Stepwise changes to a minibinder against a death-on-curing family toxin

The target was a type II toxin-antitoxin system death-on-curing family toxin from Gammaproteobacteria.

Target sequence: MEEDKSCPGIRYLSCQDIELINEAVIKFTPKEQCGVMSRHSLESLQQSPNLYRYYEQCEDIFTLAAVLFIKINKAHAFHNGNKRTAFIASVIFLRANGFIFEPSLESVMDVSIKVAINEPDYDNPHLLSSWFKAFCREVEGMELNEVEDGIQQSSSQLSLLKSLD

Starting binder sequence: MKKVSFVEIFRKAMKRQSKKFSKRLEEEEKKAYKKLRKKGYSEEEARRIVEEEAEFEMIAFSHQLLSADIKAEDIERYEEEE

Folding the sequences together gives this model.
Amino acid sequence: MEEDKSCPGIRYLSCQDIELINEAVIKFTPKEQCGVMSRHSLESLQQSPNLYRYYEQCEDIFTLAAVLFIKINKAHAFHNGNKRTAFIASVIFLRANGFIFEPSLESVMDVSIKVAINEPDYDNPHLLSSWFKAFCREVEGMELNEVEDGIQQSSSQLSLLKSLD
Amino acid sequence: MKKVSFVEIFRKAMKRQSKKFSKRLEEEEKKAYKKLRKKGYSEEEARRIVEEEAEFEMIAFSHQLLSADIKAEDIERYEEEE
């Protein structure tokens, strides 16, 4: 696999990535219509973090995550699952750029609702970045290098995953 | 080295788990709806409340699955690089 560094130092989700996330989160509710409602809106929201970086001269990863989150919530590129997609996309974007985002679940719903209704300050990526920053931690080599302790001691979710297989 | 795709990790986890979770969620939604109607909520308001709480539960479950599967994949990759 070749890797083209057109945007060095920051990794972005593709349109296909965001579309696959939406498809996955709709699996919980098979009665909801799945799919892209506007391909143009999807392409626009996908480019928005990189355009924000370029025009605002901003490489703050938390601000760029906020751009992505806000745009997915508001663009209505998908028929359903836009809130779910916005959240999971921001988690994956941050993880791909070296951060683990672990917000309180109550705050996710509160922030998502306020973004959707255009609450003041919740349409400003720079101000919303504080929420992302407050709940992120850096990925450390210990999560890859501490195999004997990491998988069994760090997460009861691994138990849950096995029980749900 | 193989490039890690967090989207593929998430998609696979959801494919494995969504059917069981969806069934449980539907059962819980029906129970919550009946309770709200007994309390006097209209059909429209009861459905809205149930749908908002279901959204919250779906977000929570999706996040938990993604977090667990990323950690498992990281450990598997480390073991393969011996």

All structures and binding effects described here were predicted by computation, and none is an experimental result.

Round 1 tried M14→W in the binder's first helix, where the methionine lay against target A24 and F28. The change was predicted to impair binding severely, and the starting design remained the incumbent. The variant could not be placed reliably on the target. A rigid indole probably demanded more room than this site offered.

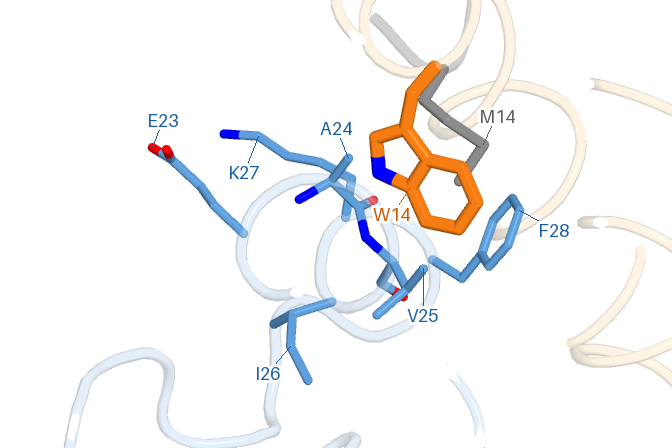
M14→W overlaid on the earlier pose near target A24 and F28, with the old side chain gray, the new one orange and target residues blue. Dashes in these pictures mark polar contacts in a single prediction; the text goes by what most predictions agree on, which may be fewer bonds.

Round 2 made F56→L in the second helix, at a ring that touched target L105 and M109. The change was predicted to be neutral and was not adopted. The binder moved, and the leucine reached only M109. A smaller hydrophobic group apparently sufficed in this background.

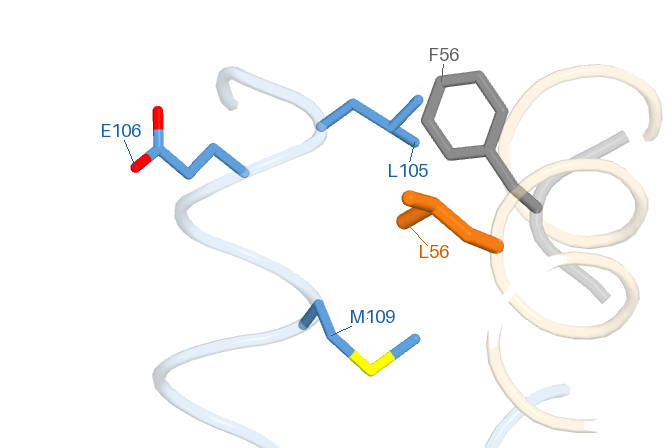
F56→L beside target L105 and M109.

In round 3, E52→K reversed the charge of a second-helix residue that only grazed target M109 and I113. The variant scored far below the incumbent, with no dependable binding mode. Such slight contacts did not explain the loss, although a new positive charge near target K83 may have been repulsive.

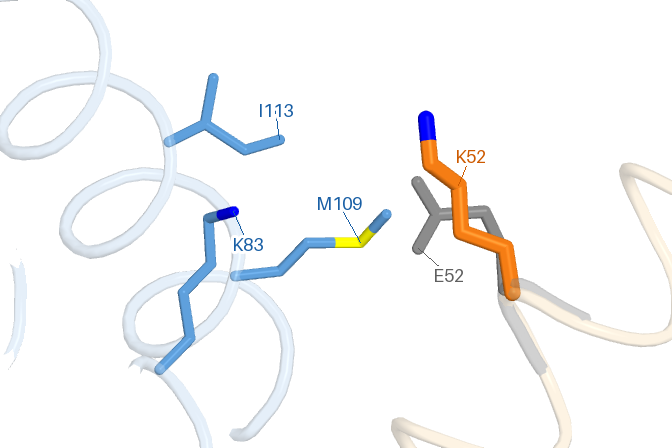
E52→K with target K83, M109 and I113.

Round 4 introduced A60→D, where a second-helix alanine rested on target L105. This was predicted to improve binding, and the variant became the incumbent. The aspartate still touched L105 and formed no evident salt bridge, so its own contacts left the gain unexplained. The binder did resettle, however, bringing its F56 against target V108, M109, S112 and I113, and the benefit may have come from that adjustment.

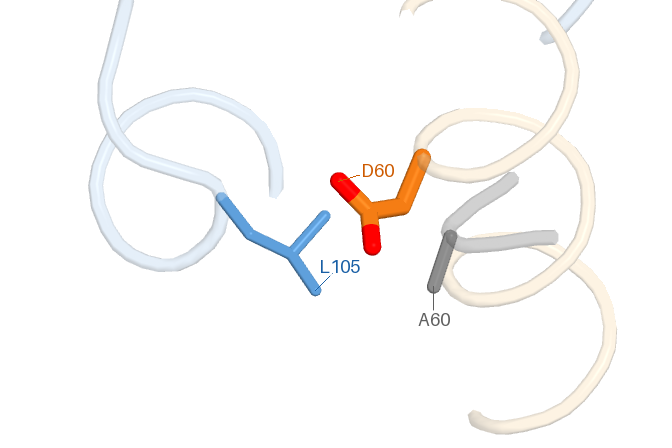
A60→D next to target L105.

Round 5 tested I59→A, one residue earlier, where the isoleucine was seated against target R84 and F87. The change was computed to be strongly unfavorable. In a shifted pose the alanine retained only F87, and a new contact between binder I75 and target L144 did not compensate. A methyl group was probably too short to fill the space between the aromatic ring and the aliphatic stem of the arginine.

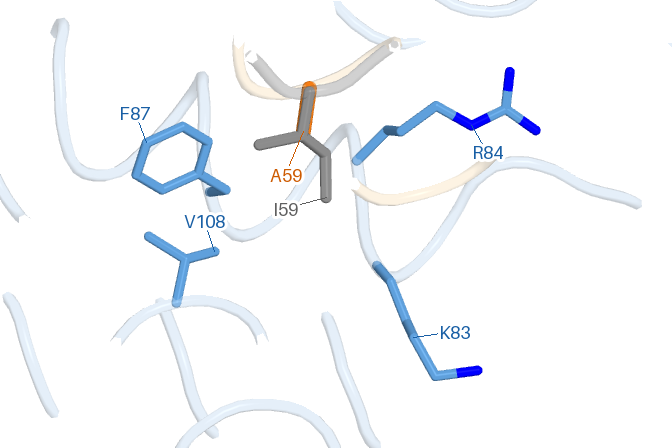
I59→A among target K83, R84, F87 and V108.

Round 6 was Q64→I, at a second-helix glutamine with no persistent target contact in the incumbent. It was predicted to be highly deleterious, and no convincing complex emerged. The contacts offered no explanation. One possibility was that a β-branched, nonpolar residue suited this stretch of helix less well than glutamine.

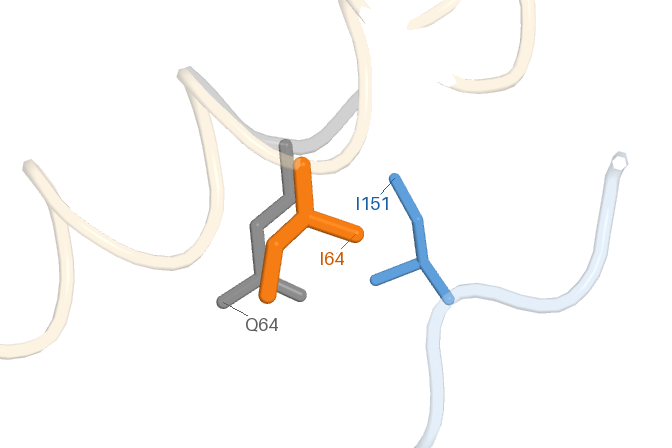
Q64→I overlaid on the earlier pose near target I151.

Round 7 combined F6→E/E26→W/F56→M. In the first helix, F6 lay against target I92, R95 and A96, while E26 had no regular partner; F56 covered target V108, M109, S112 and I113. The combination scored far below the incumbent. The binder shifted, leaving E6 touching only R95, W26 still unengaged and M56 on L105 and M109. Binder S18 also lost target K27, and binder S22 lost its hydrogen bond to the backbone of target F28. Giving up two aromatic contacts was a plausible cause, but the damage could not be assigned to any one change.

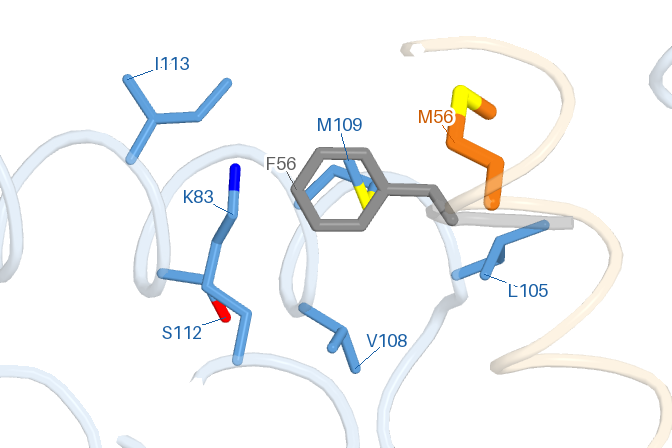
F56→M with target L105, V108, M109, S112 and I113.

In round 8, K35→S replaced a first-helix lysine that formed a salt bridge with D165, the target's C-terminal residue. The predicted effect was neutral, and the incumbent stayed. The pose moved and the serine found no lasting partner. An ion pair with a presumably mobile chain end may have been worth little.

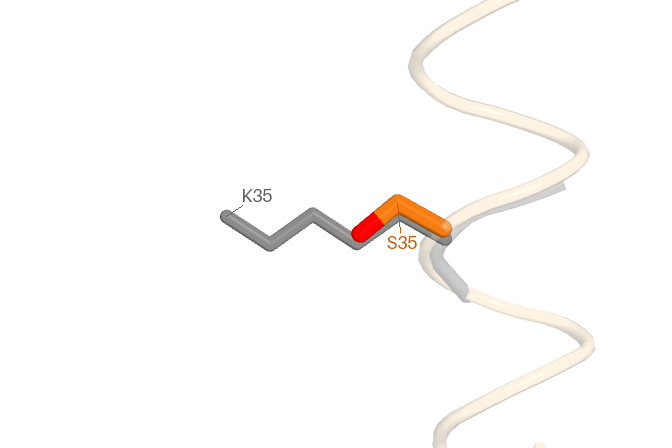
K35→S with the old binder overlaid on the new pose and no target residue close enough to draw.

Round 9 tried M14→F, again at the methionine against target A24 and F28. It was predicted to impair binding greatly, and the variant had no well-defined position on the target. With both phenylalanine and tryptophan disfavored, the site seemed to need a slender, flexible chain that could mold itself around target F28.

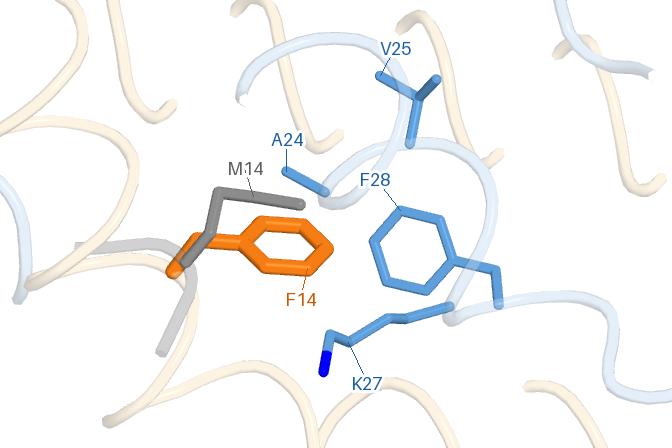
M14→F near target A24, V25, K27 and F28.

Round 10 made L66→K, at a second-helix leucine nestled against target V91 and I92. This was computed to be very unfavorable, and no reliable pose remained. Lysine probably brought a charge onto a hydrophobic surface, paying to shed water without gaining an acidic partner.

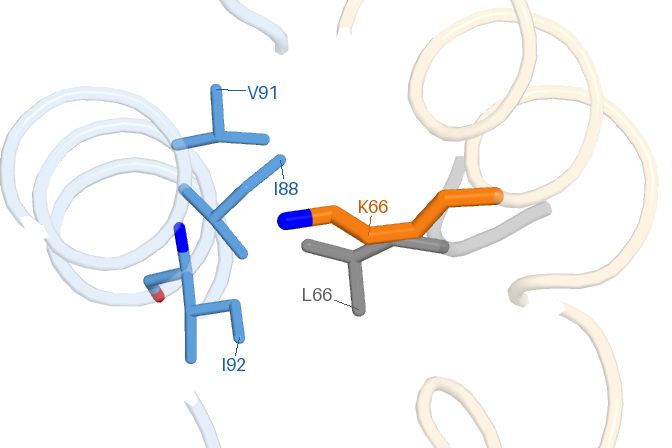
L66→K facing target I88, V91 and I92.

Round 11 introduced F10→W in the first helix, where the phenylalanine sat among target A24, V25 and I88. The variant scored below the incumbent. The tryptophan kept all three partners and added target I21, and binder M14 gained target V25. But the binder shifted, and its V7 came away from target L20 and I21. The larger ring seemed to win its extra contact by displacing a neighbor.

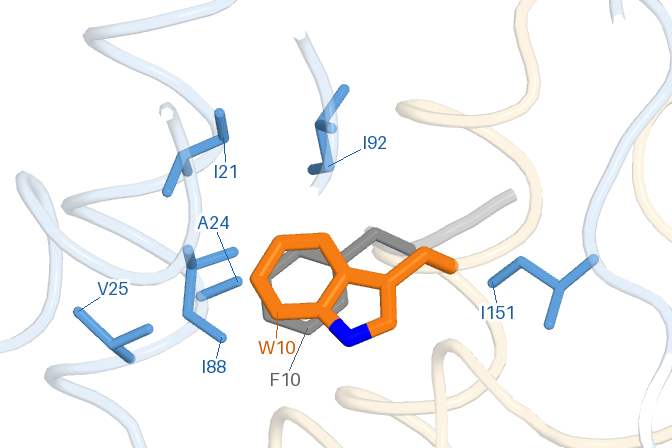
F10→W with the old binder overlaid on the new pose, near target I21, A24, V25 and I88.

Round 12 combined F56→K/L65→N/K71→E. F56 lay across target V108, M109, S112 and I113, L65 had no consistent contact, and K71 formed salt bridges with target E102 and E146. The set was predicted to be severely deleterious, with no trustworthy placement of the binder. Lysine on a largely hydrophobic patch, glutamate facing two acids and a poor helix former at 65 could each have contributed, and this round could not separate them.

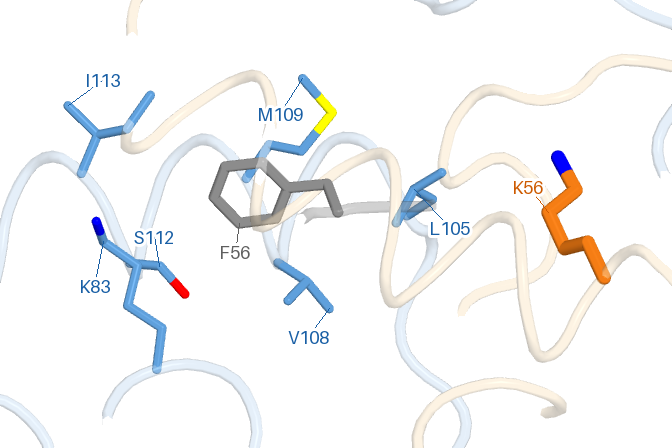
F56→K overlaid on the earlier pose near target V108, M109, S112 and I113.

Round 13 tested F10→I, at the ring held by target A24, V25 and I88. The variant scored far below the incumbent and yielded no credible complex. Isoleucine was hydrophobic too, but probably lacked the reach and flat face to span these residues. Together with the tryptophan result, this suggested a site closely matched to phenylalanine.

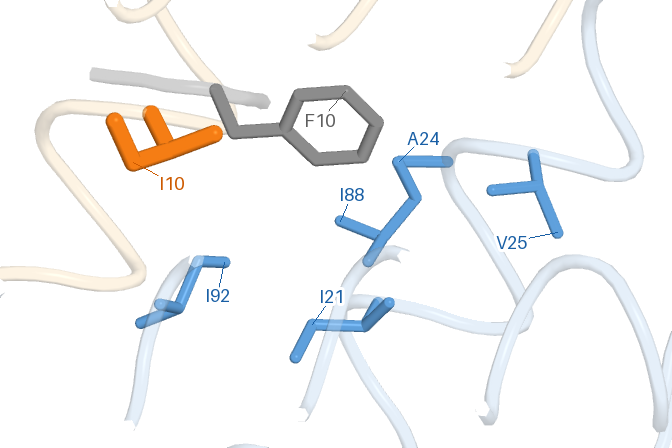
F10→I among target I21, A24, V25 and I88.

In round 14, L36→A shortened a first-helix leucine that just brushed target L164. The change was computed to be favorable, and this variant became the incumbent. The alanine made no sustained target contact, but the pose adjusted and binder M14 picked up target V25. Any benefit was probably indirect, perhaps through a better seating of the first helix.

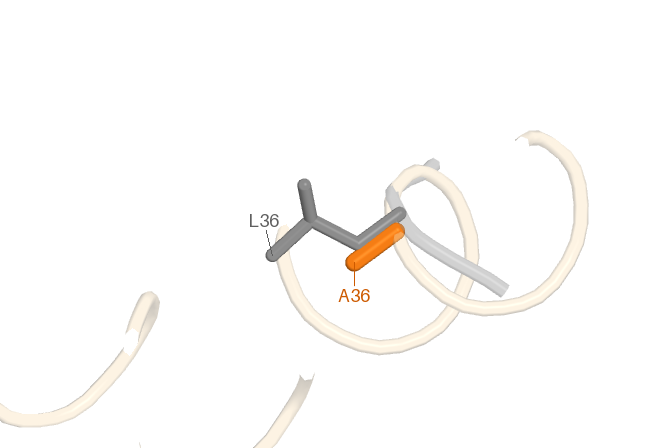
L36→A with the old binder overlaid on the new pose and no target residue within drawing range.

Round 15 brought together F6→Y/E43→K/K71→R. F6 touched target I92, R95 and A96, whereas neither E43 nor, in this incumbent, K71 engaged the target consistently. The combination was predicted to be beneficial, and all three changes were carried forward. The tyrosine kept I92 and R95, exchanged A96 for V147, hydrogen-bonded to R95 and made a backbone hydrogen bond with D149. Binder S5 also gained target E148, while K43 and R71 remained unengaged. A ring with a polar tip suited this boundary between hydrophobic and charged residues, making Y6 a plausible contributor, though it was never tested alone.

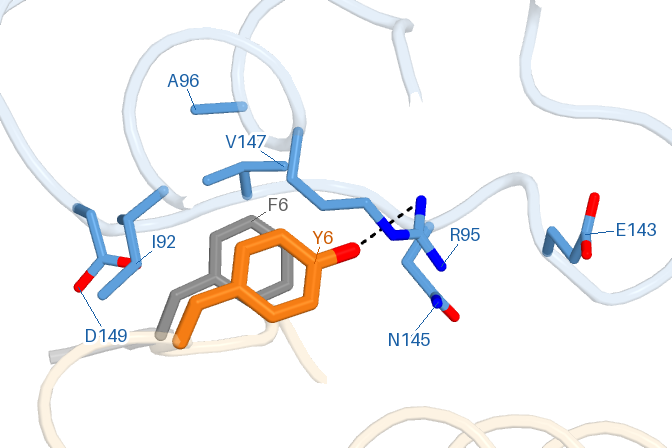
F6→Y with target I92, R95, A96, V147 and D149.

Round 16 made E51→D/L65→I/A68→S, all in the second helix. L65 lightly touched target F28, and the other two had no stable target contacts. The set was predicted to impair binding substantially and was discarded. None of the new residues engaged the target. Binder E55 came close to the like-charged target E32, binder K3 lost target E146 and E148, and binder S5 lost E148. Each replacement was a weaker helix former than the original, so together they may have loosened the scaffold.

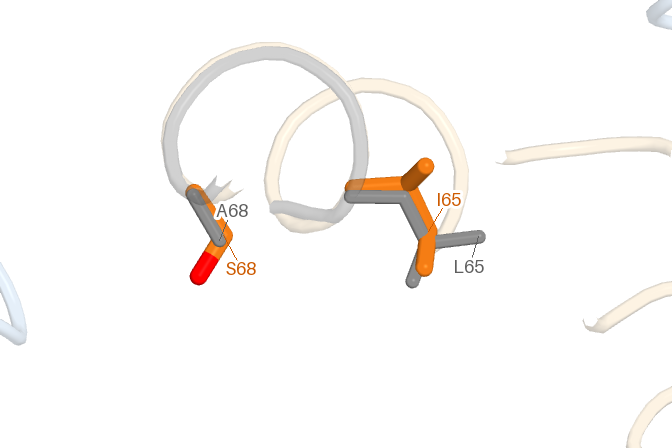
L65→I/A68→S with the old binder overlaid on the new pose and no target residue near enough to show.

The best design overall was therefore the round 15 variant, carrying F6→Y/L36→A/E43→K/A60→D/K71→R. It scored far above the starting design in predicted binding, and its interface was modelled with confidence.

Final binder sequence: MKKVSYVEIFRKAMKRQSKKFSKRLEEEEKKAYKKARKKGYSKEEARRIVEEEAEFEMIDFSHQLLSADIRAEDIERYEEEE

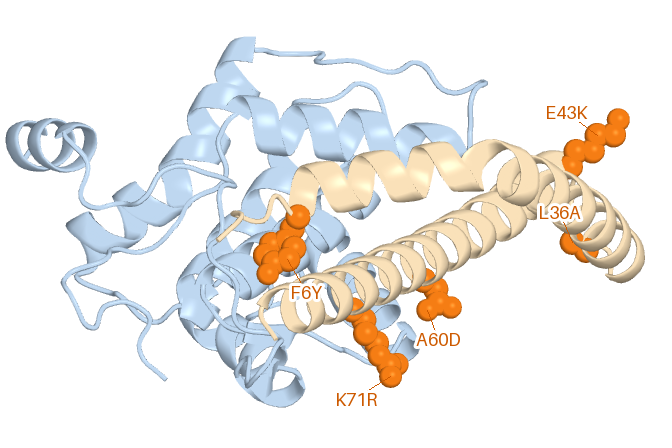
The final complex, with the target pale blue, the binder pale orange and the side chains that differ from the start as orange spheres.

For this target, the predictions favored closely fitted hydrophobic side chains on two helices. On the binder's first helix, that meant phenylalanine at 10 against target A24, V25 and I88, and flexible methionine at 14 beside target F28. On the second, it meant isoleucine at 59 against target R84 and F87, and leucine at 66 against target V91 and I92. Position 56, facing target M109, accepted phenylalanine or, in the starting background, leucine.

Polar contacts bordered this core. Tyrosine at binder position 6 met target R95, and the binder's N-terminal segment hydrogen-bonded to the target loop from E146 to D149. Binder E55 and D74 paired with target R84 and R95, while binder S22 and H63 bonded to the backbones of target F28 and F101, although these four positions were never varied. Aspartate at binder position 60 and alanine at 36 were also favored, probably indirectly.

The predictions argued against aromatic rings at binder position 14, a larger ring or a β-branched chain at 10, truncation at 59, lysine at 52 or 66, and isoleucine at 64. They also cautioned against treating positions with little or no target contact as free to change.